Side-chain swaps in a nanobody against a HicB-like antitoxin

An isoleucine on a β-strand offers a partner two things, a branched hydrophobic side chain and a backbone that may accept and donate hydrogen bonds. One such residue marked the site studied here, on a HicB-like antitoxin domain-containing protein from Lactobacillaceae.

Target sequence: MSKTKIVVYPAVFIQDIETQTFTIIFPDIPSAISQADTLGDALVNAEEVLGLMLYDEAALPTPSSAEKVQQAYPHDRVQLVAVDLIKAAKTVTKPLVKKNTTIPADLAREASERGINFSAVLTQALKRELEKA

The binder was a nanobody (VHH) of 122 residues, with this starting sequence: QVQLQESGGGLVQPGGSLRLSCAASGFTLSNYVMSWVRQAPGEGREWVSYIISSIDFEYYARSVKGRFTIARDNVKNTLYLLMDSLKSDDTAVYYCARADFRGGILNFGGHWGQGTQVTVSS

All structures and effects on binding were computed, and none was measured. Residues are numbered sequentially along each chain, not by an antibody scheme. Each mutant was compared with the parent sequence, meaning the best design up to that point.

1. The swap Asn107→Leu was made in the binder's CDR3. The starting design could not be placed reliably on the target, so the asparagine had no assignable contacts. Predicted affinity rose, and the mutant became the parent sequence. The leucine only grazed Leu52, on a target helix. A nonpolar side chain probably suited that neighbour better than an amide, although so light a contact may not be the whole explanation.

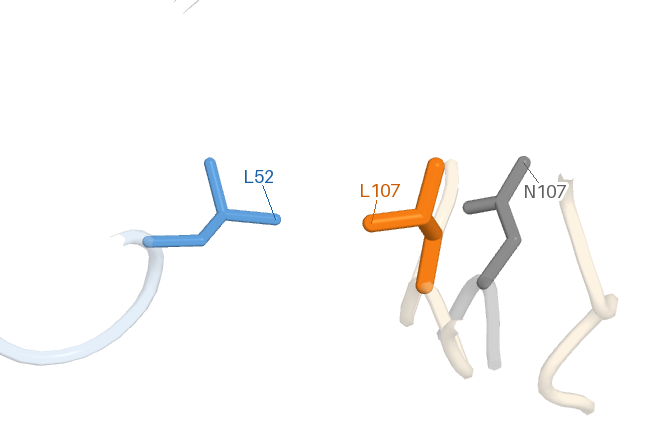
Asn107→Leu beside target Leu52, with the old side chain in gray, the new one in orange and the target in blue. Each close-up shows one of several predicted models, with close polar atoms joined by dashes; the text follows the consensus of the predictions, so the two can differ.

2. Arg102→Ser shortened a CDR3 residue that had no stable contact with the target. Predicted affinity was essentially unchanged, and the arginine stayed. Serine found no partner either, although framework Trp47 came to rest against target Pro30. The interface seemed to make little use of this side chain.

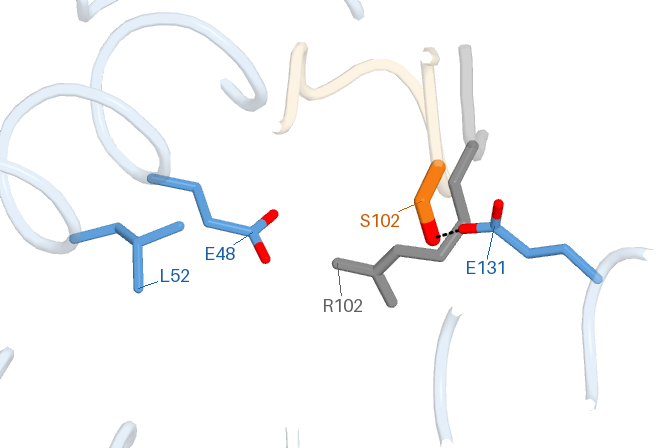
Arg102→Ser, shown with target Glu48, Leu52 and Glu131.

3. Gly104→Tyr put an aromatic ring on a CDR3 residue whose backbone was hydrogen-bonded to that of target Gln35. The mutant underperformed severely in silico and was set aside. No reliable binding geometry remained. Glycine fits tight spaces and adopts backbone angles that other residues resist, and either property may have been needed to reach the target strand.

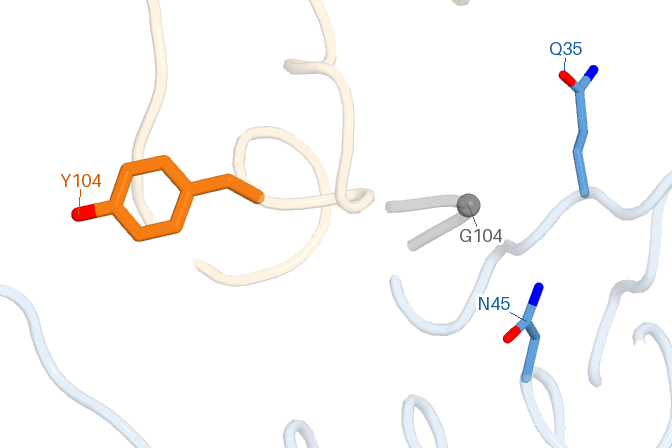
Gly104→Tyr laid onto the parent's pose, near target Gln35 and Asn45.

4. In CDR3, Phe101→Met replaced a ring that lay against target Ser34 and Gln35. Predicted affinity rose sharply, and the swap was carried forward. Methionine kept only the Gln35 contact, but the binder gained elsewhere: Trp47 met target Pro30, Tyr59 hydrogen-bonded to the backbone of target Pro27, and Leu106 reached target Ser34. The slimmer, more flexible side chain plausibly let the whole binding face settle more closely.

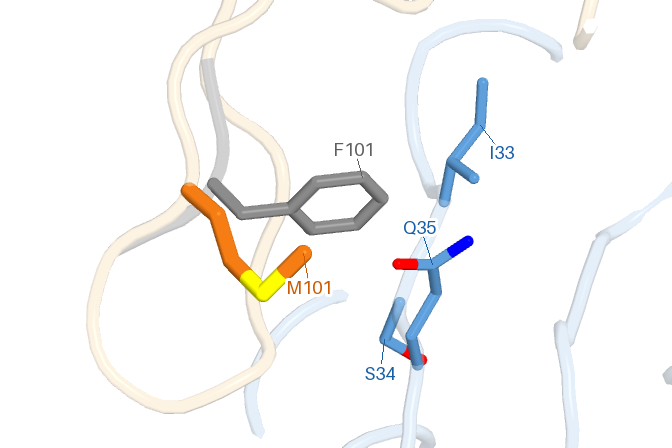
Phe101→Met beside target Ile33, Ser34 and Gln35.

5. Ile55→Asn altered a CDR2 residue that rested on target Ile14, Asp16 and Thr23. This mutant underperformed the parent sequence in silico, so isoleucine was retained. Asparagine merely brushed Ile14 and Asp16, while binder Ile52 took up contact with Thr23. An amide was probably a poorer cover for this strand surface than a branched hydrocarbon.

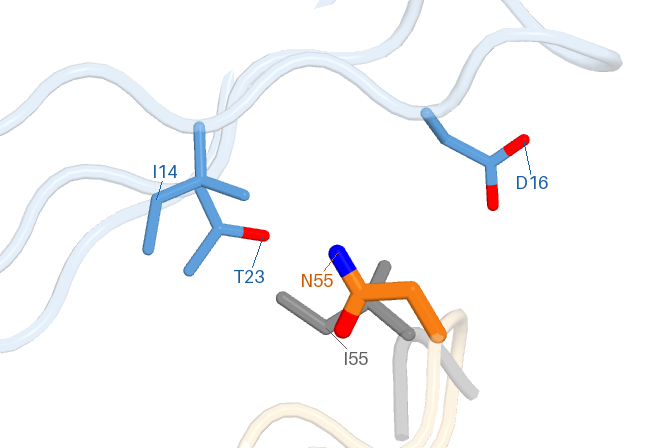
Ile55→Asn with target Ile14, Asp16 and Thr23.

6. Ile105→Thr changed the CDR3 residue that leaned on Asn45, Glu48 and Val49 of the target helix. Predicted affinity fell steeply, and the swap was dropped. Of those partners, threonine held only Val49. Binder Gly104 gained a backbone hydrogen bond to target Ser34, while Leu106 lost its contact there. The smaller, more polar side chain apparently could not span the helix face.

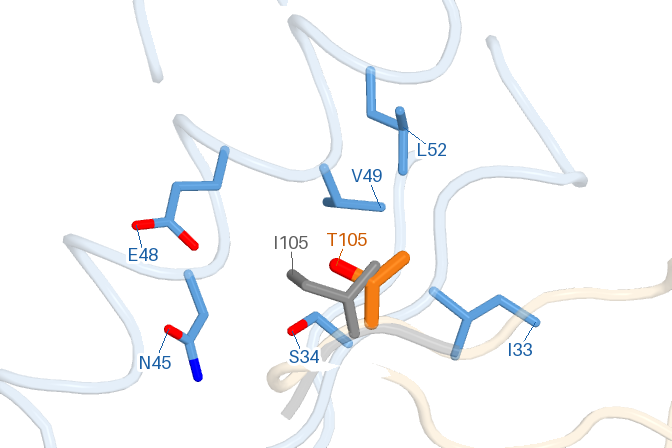
Ile105→Thr among target Ile33, Ser34, Asn45, Glu48, Val49 and Leu52.

7. Leu106→Ala trimmed a CDR3 residue that touched target Ile33, Ser34 and Gln35 and shared a backbone hydrogen bond with Ile33. The mutant outperformed its parent in silico and replaced it. Alanine preserved both the hydrogen bond and the packing at Ile33 but gave up the other contacts, and binder Tyr59 now lay against target Pro27. Backbone pairing seemed to be the main job of this position, and a small side chain may have eased the fit around it.

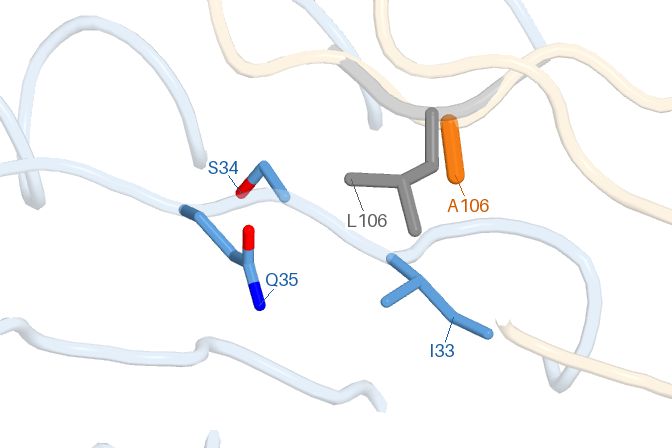
Leu106→Ala alongside target Ile33, Ser34 and Gln35.

8. Tyr59→Ile was made in CDR2, where the tyrosine contacted target Pro27 and Pro30 and hydrogen-bonded to the Pro27 backbone. Predicted affinity fell, leaving the parent sequence in place. Isoleucine touched target Ile25, Pro30 and Ile33 but not Pro27. Nearby binder residues changed partners: Tyr50 traded target Ile25 for Ser31, Ile52 gained target Thr23 and Ile33, and Trp47 and Phe108 lost target Pro30 and Ile33, respectively. The new packing presumably could not make up for a ring suited to prolines and a hydroxyl able to bond to the loop.

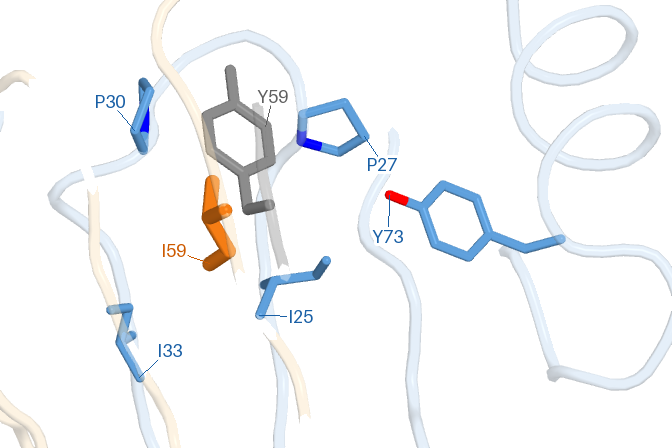
Tyr59→Ile with target Ile25, Pro27, Pro30, Ile33 and Tyr73.

9. Tyr50→Arg exchanged a CDR2 ring that sat on target Ile25, Pro30 and Ile33. A large fall in predicted affinity followed, and tyrosine was kept. The mutant could no longer be positioned on the target with confidence. All three partners were nonpolar, so the likely cause was a charge placed where nothing could compensate for it, together with loss of the ring.

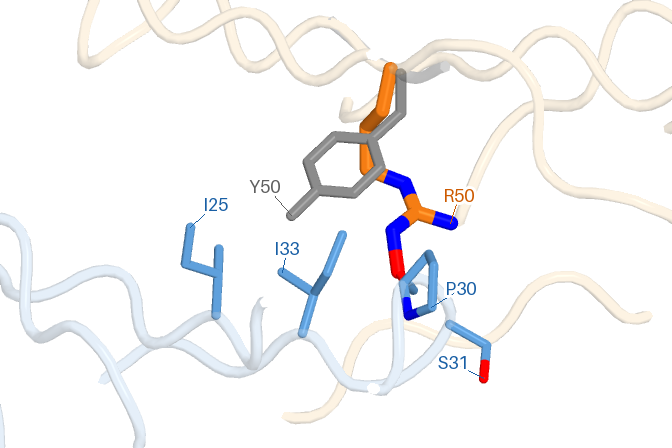
Tyr50→Arg near target Ile25, Pro30, Ser31 and Ile33.

10. Ser54→Met lengthened a CDR2 residue that made only glancing contact with target Asp16. In silico the mutant underperformed by a wide margin, and it was discarded. The nanobody shifted on the target, leaving methionine lightly against target Gln35. The original arrangement may have had no room for a long side chain here.

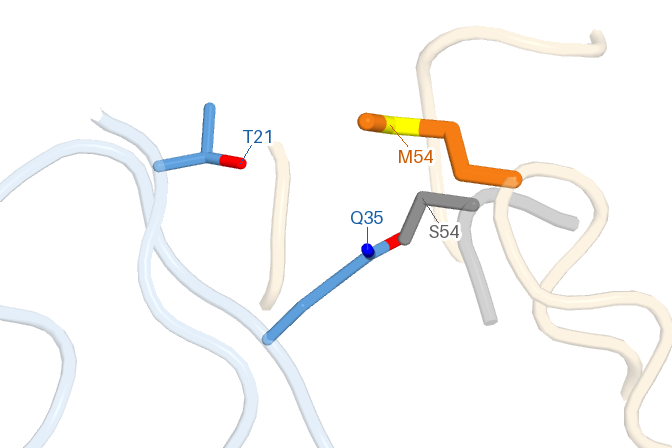
Ser54→Met with the parent laid onto the new pose, showing target Thr21 and Gln35.

11. Phe108→Ile replaced a CDR3 ring that covered target Ser31 and Ile33. Predicted affinity fell markedly, so phenylalanine remained. Isoleucine reached only Ser31, and binder Tyr59 lost both its hydrogen bond and its packing with target Pro27. Hydrophobicity alone seemed insufficient, and the reach of the ring probably helped to seat the neighbouring part of the interface as well.

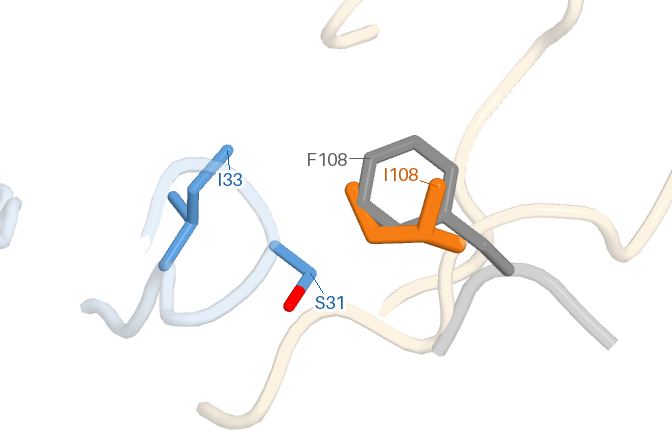
Phe108→Ile beside target Ser31 and Ile33.

12. In CDR1, Leu29→Phe enlarged a residue with no persistent target contact. The mutant underperformed in silico and was not adopted. Phenylalanine made no steady contact either, so the interface did not explain the result. An effect on the packing of the loop itself was one possibility.

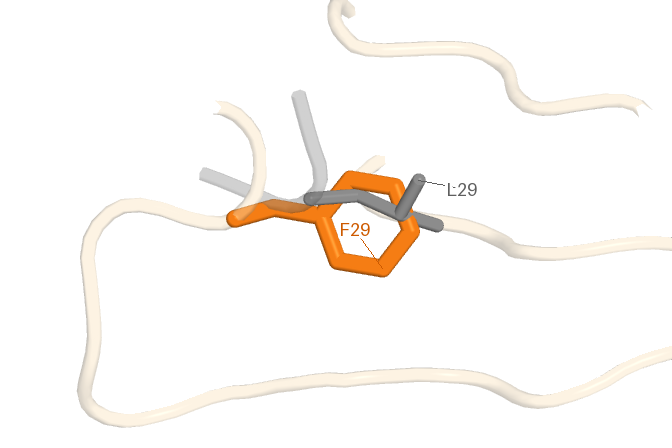
Leu29→Phe, with no target residue close enough to be drawn.

13. Ile105→Thr was made again, now in a parent sequence carrying Ala106. The isoleucine still lay across target Asn45, Glu48 and Val49. Predicted affinity again fell steeply, and the swap was rejected. This time threonine contacted only target Leu52, while binder Tyr50 lost target Ile25 and Tyr59 lost both links to target Pro27. The details differed between the two backgrounds, but both suggested that broad coverage of the helix mattered.

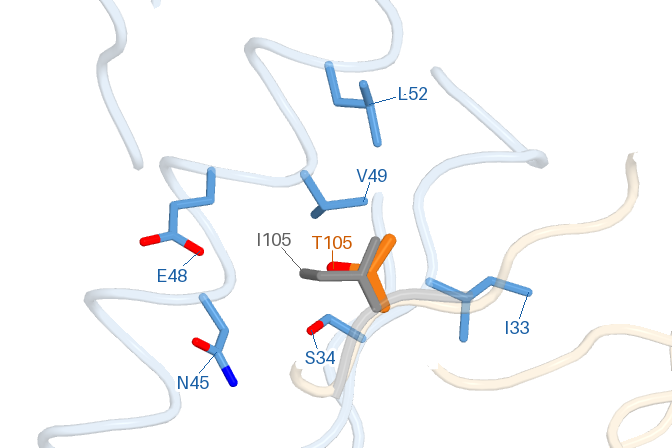
Ile105→Thr in the Ala106 background, with target Ile33, Ser34, Asn45, Glu48, Val49 and Leu52.

14. Val33→Leu added a carbon to a binder CDR1 residue that just reached the target's Ile33. Predicted affinity held about level, and valine was retained. Leucine pressed more fully on that isoleucine, but binder Tyr50 and Tyr59 lost their packing with target Ile25 and Pro27, respectively. The gain and the losses may have cancelled.

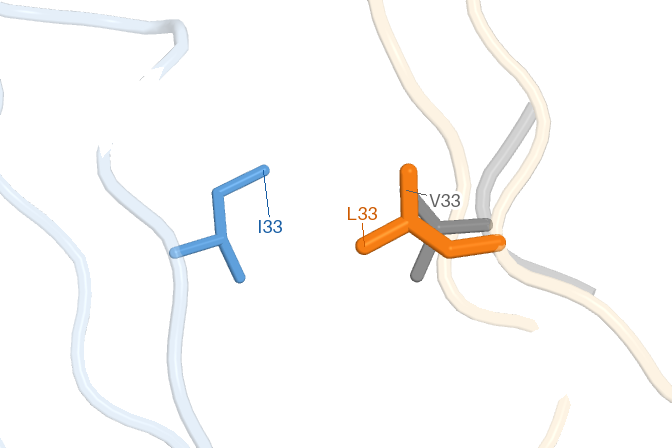
The binder swap Val33→Leu next to target Ile33.

15. Ser54→Arg placed a positive charge at the CDR2 position that skimmed target Asp16. The mutant greatly underperformed in silico, and the parent sequence stood. Arginine formed no salt bridge or other lasting target contact. The nanobody moved, and its Ile105 lost target Glu48. Because uncharged methionine had also displaced the binder, size was a likelier cause than charge.

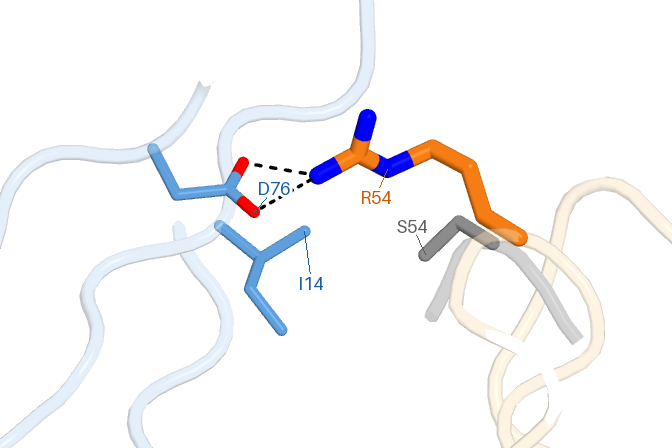
Ser54→Arg with the parent laid onto the new pose, showing target Ile14 and Asp76.

The best design overall was mutant 7, which combined Asn107→Leu, Phe101→Met and Leu106→Ala, all in CDR3. It far outperformed the starting design in silico, and its interface was predicted with confidence.

Final sequence: QVQLQESGGGLVQPGGSLRLSCAASGFTLSNYVMSWVRQAPGEGREWVSYIISSIDFEYYARSVKGRFTIARDNVKNTLYLLMDSLKSDDTAVYYCARADMRGGIALFGGHWGQGTQVTVSS

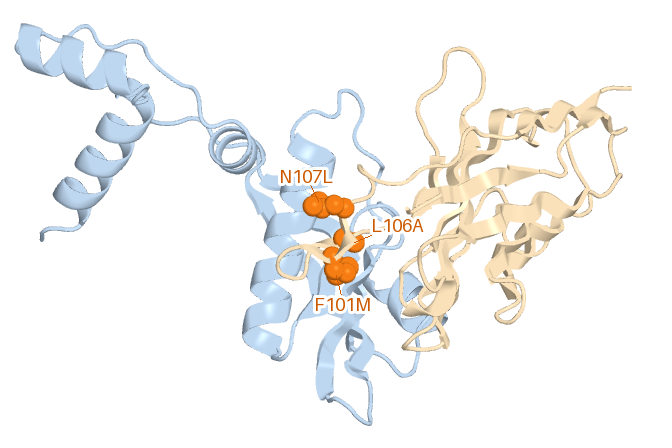
The whole final complex, with the target in pale blue, the binder in pale orange and the side chains that differ from the start as orange spheres.

The predictions favored a binder whose CDR3 backbone paired with the target strand, Gly104 bonding to target Gln35 and Ala106 to target Ile33. Modest bulk suited this stretch: glycine over tyrosine at 104, alanine over leucine at 106, and methionine over phenylalanine at 101. Beside it, larger nonpolar side chains were preferred, with Ile105 spanning target Asn45, Glu48 and Val49, Leu107 near target Leu52, and the ring of Phe108 over target Ser31 and Ile33.

The rest of the modelled interface came from CDR2 and the framework. The predictions favored Tyr50 on the target's nonpolar patch of Ile25, Pro30 and Ile33, Tyr59 for packing and hydrogen bonding at the target's proline loop, and hydrophobic Ile55 against target Asp16 and Thr23. Binder Trp47 contacted target Pro30 and Ser31, and binder Phe57 contacted target Ile14, Ile25 and Tyr73, but neither was varied. For high predicted affinity, the chief things to avoid in the binder were a charge at 50, polar replacements at 55 and 105, loss of the rings at 59 and 108, and large side chains at 54 and 104.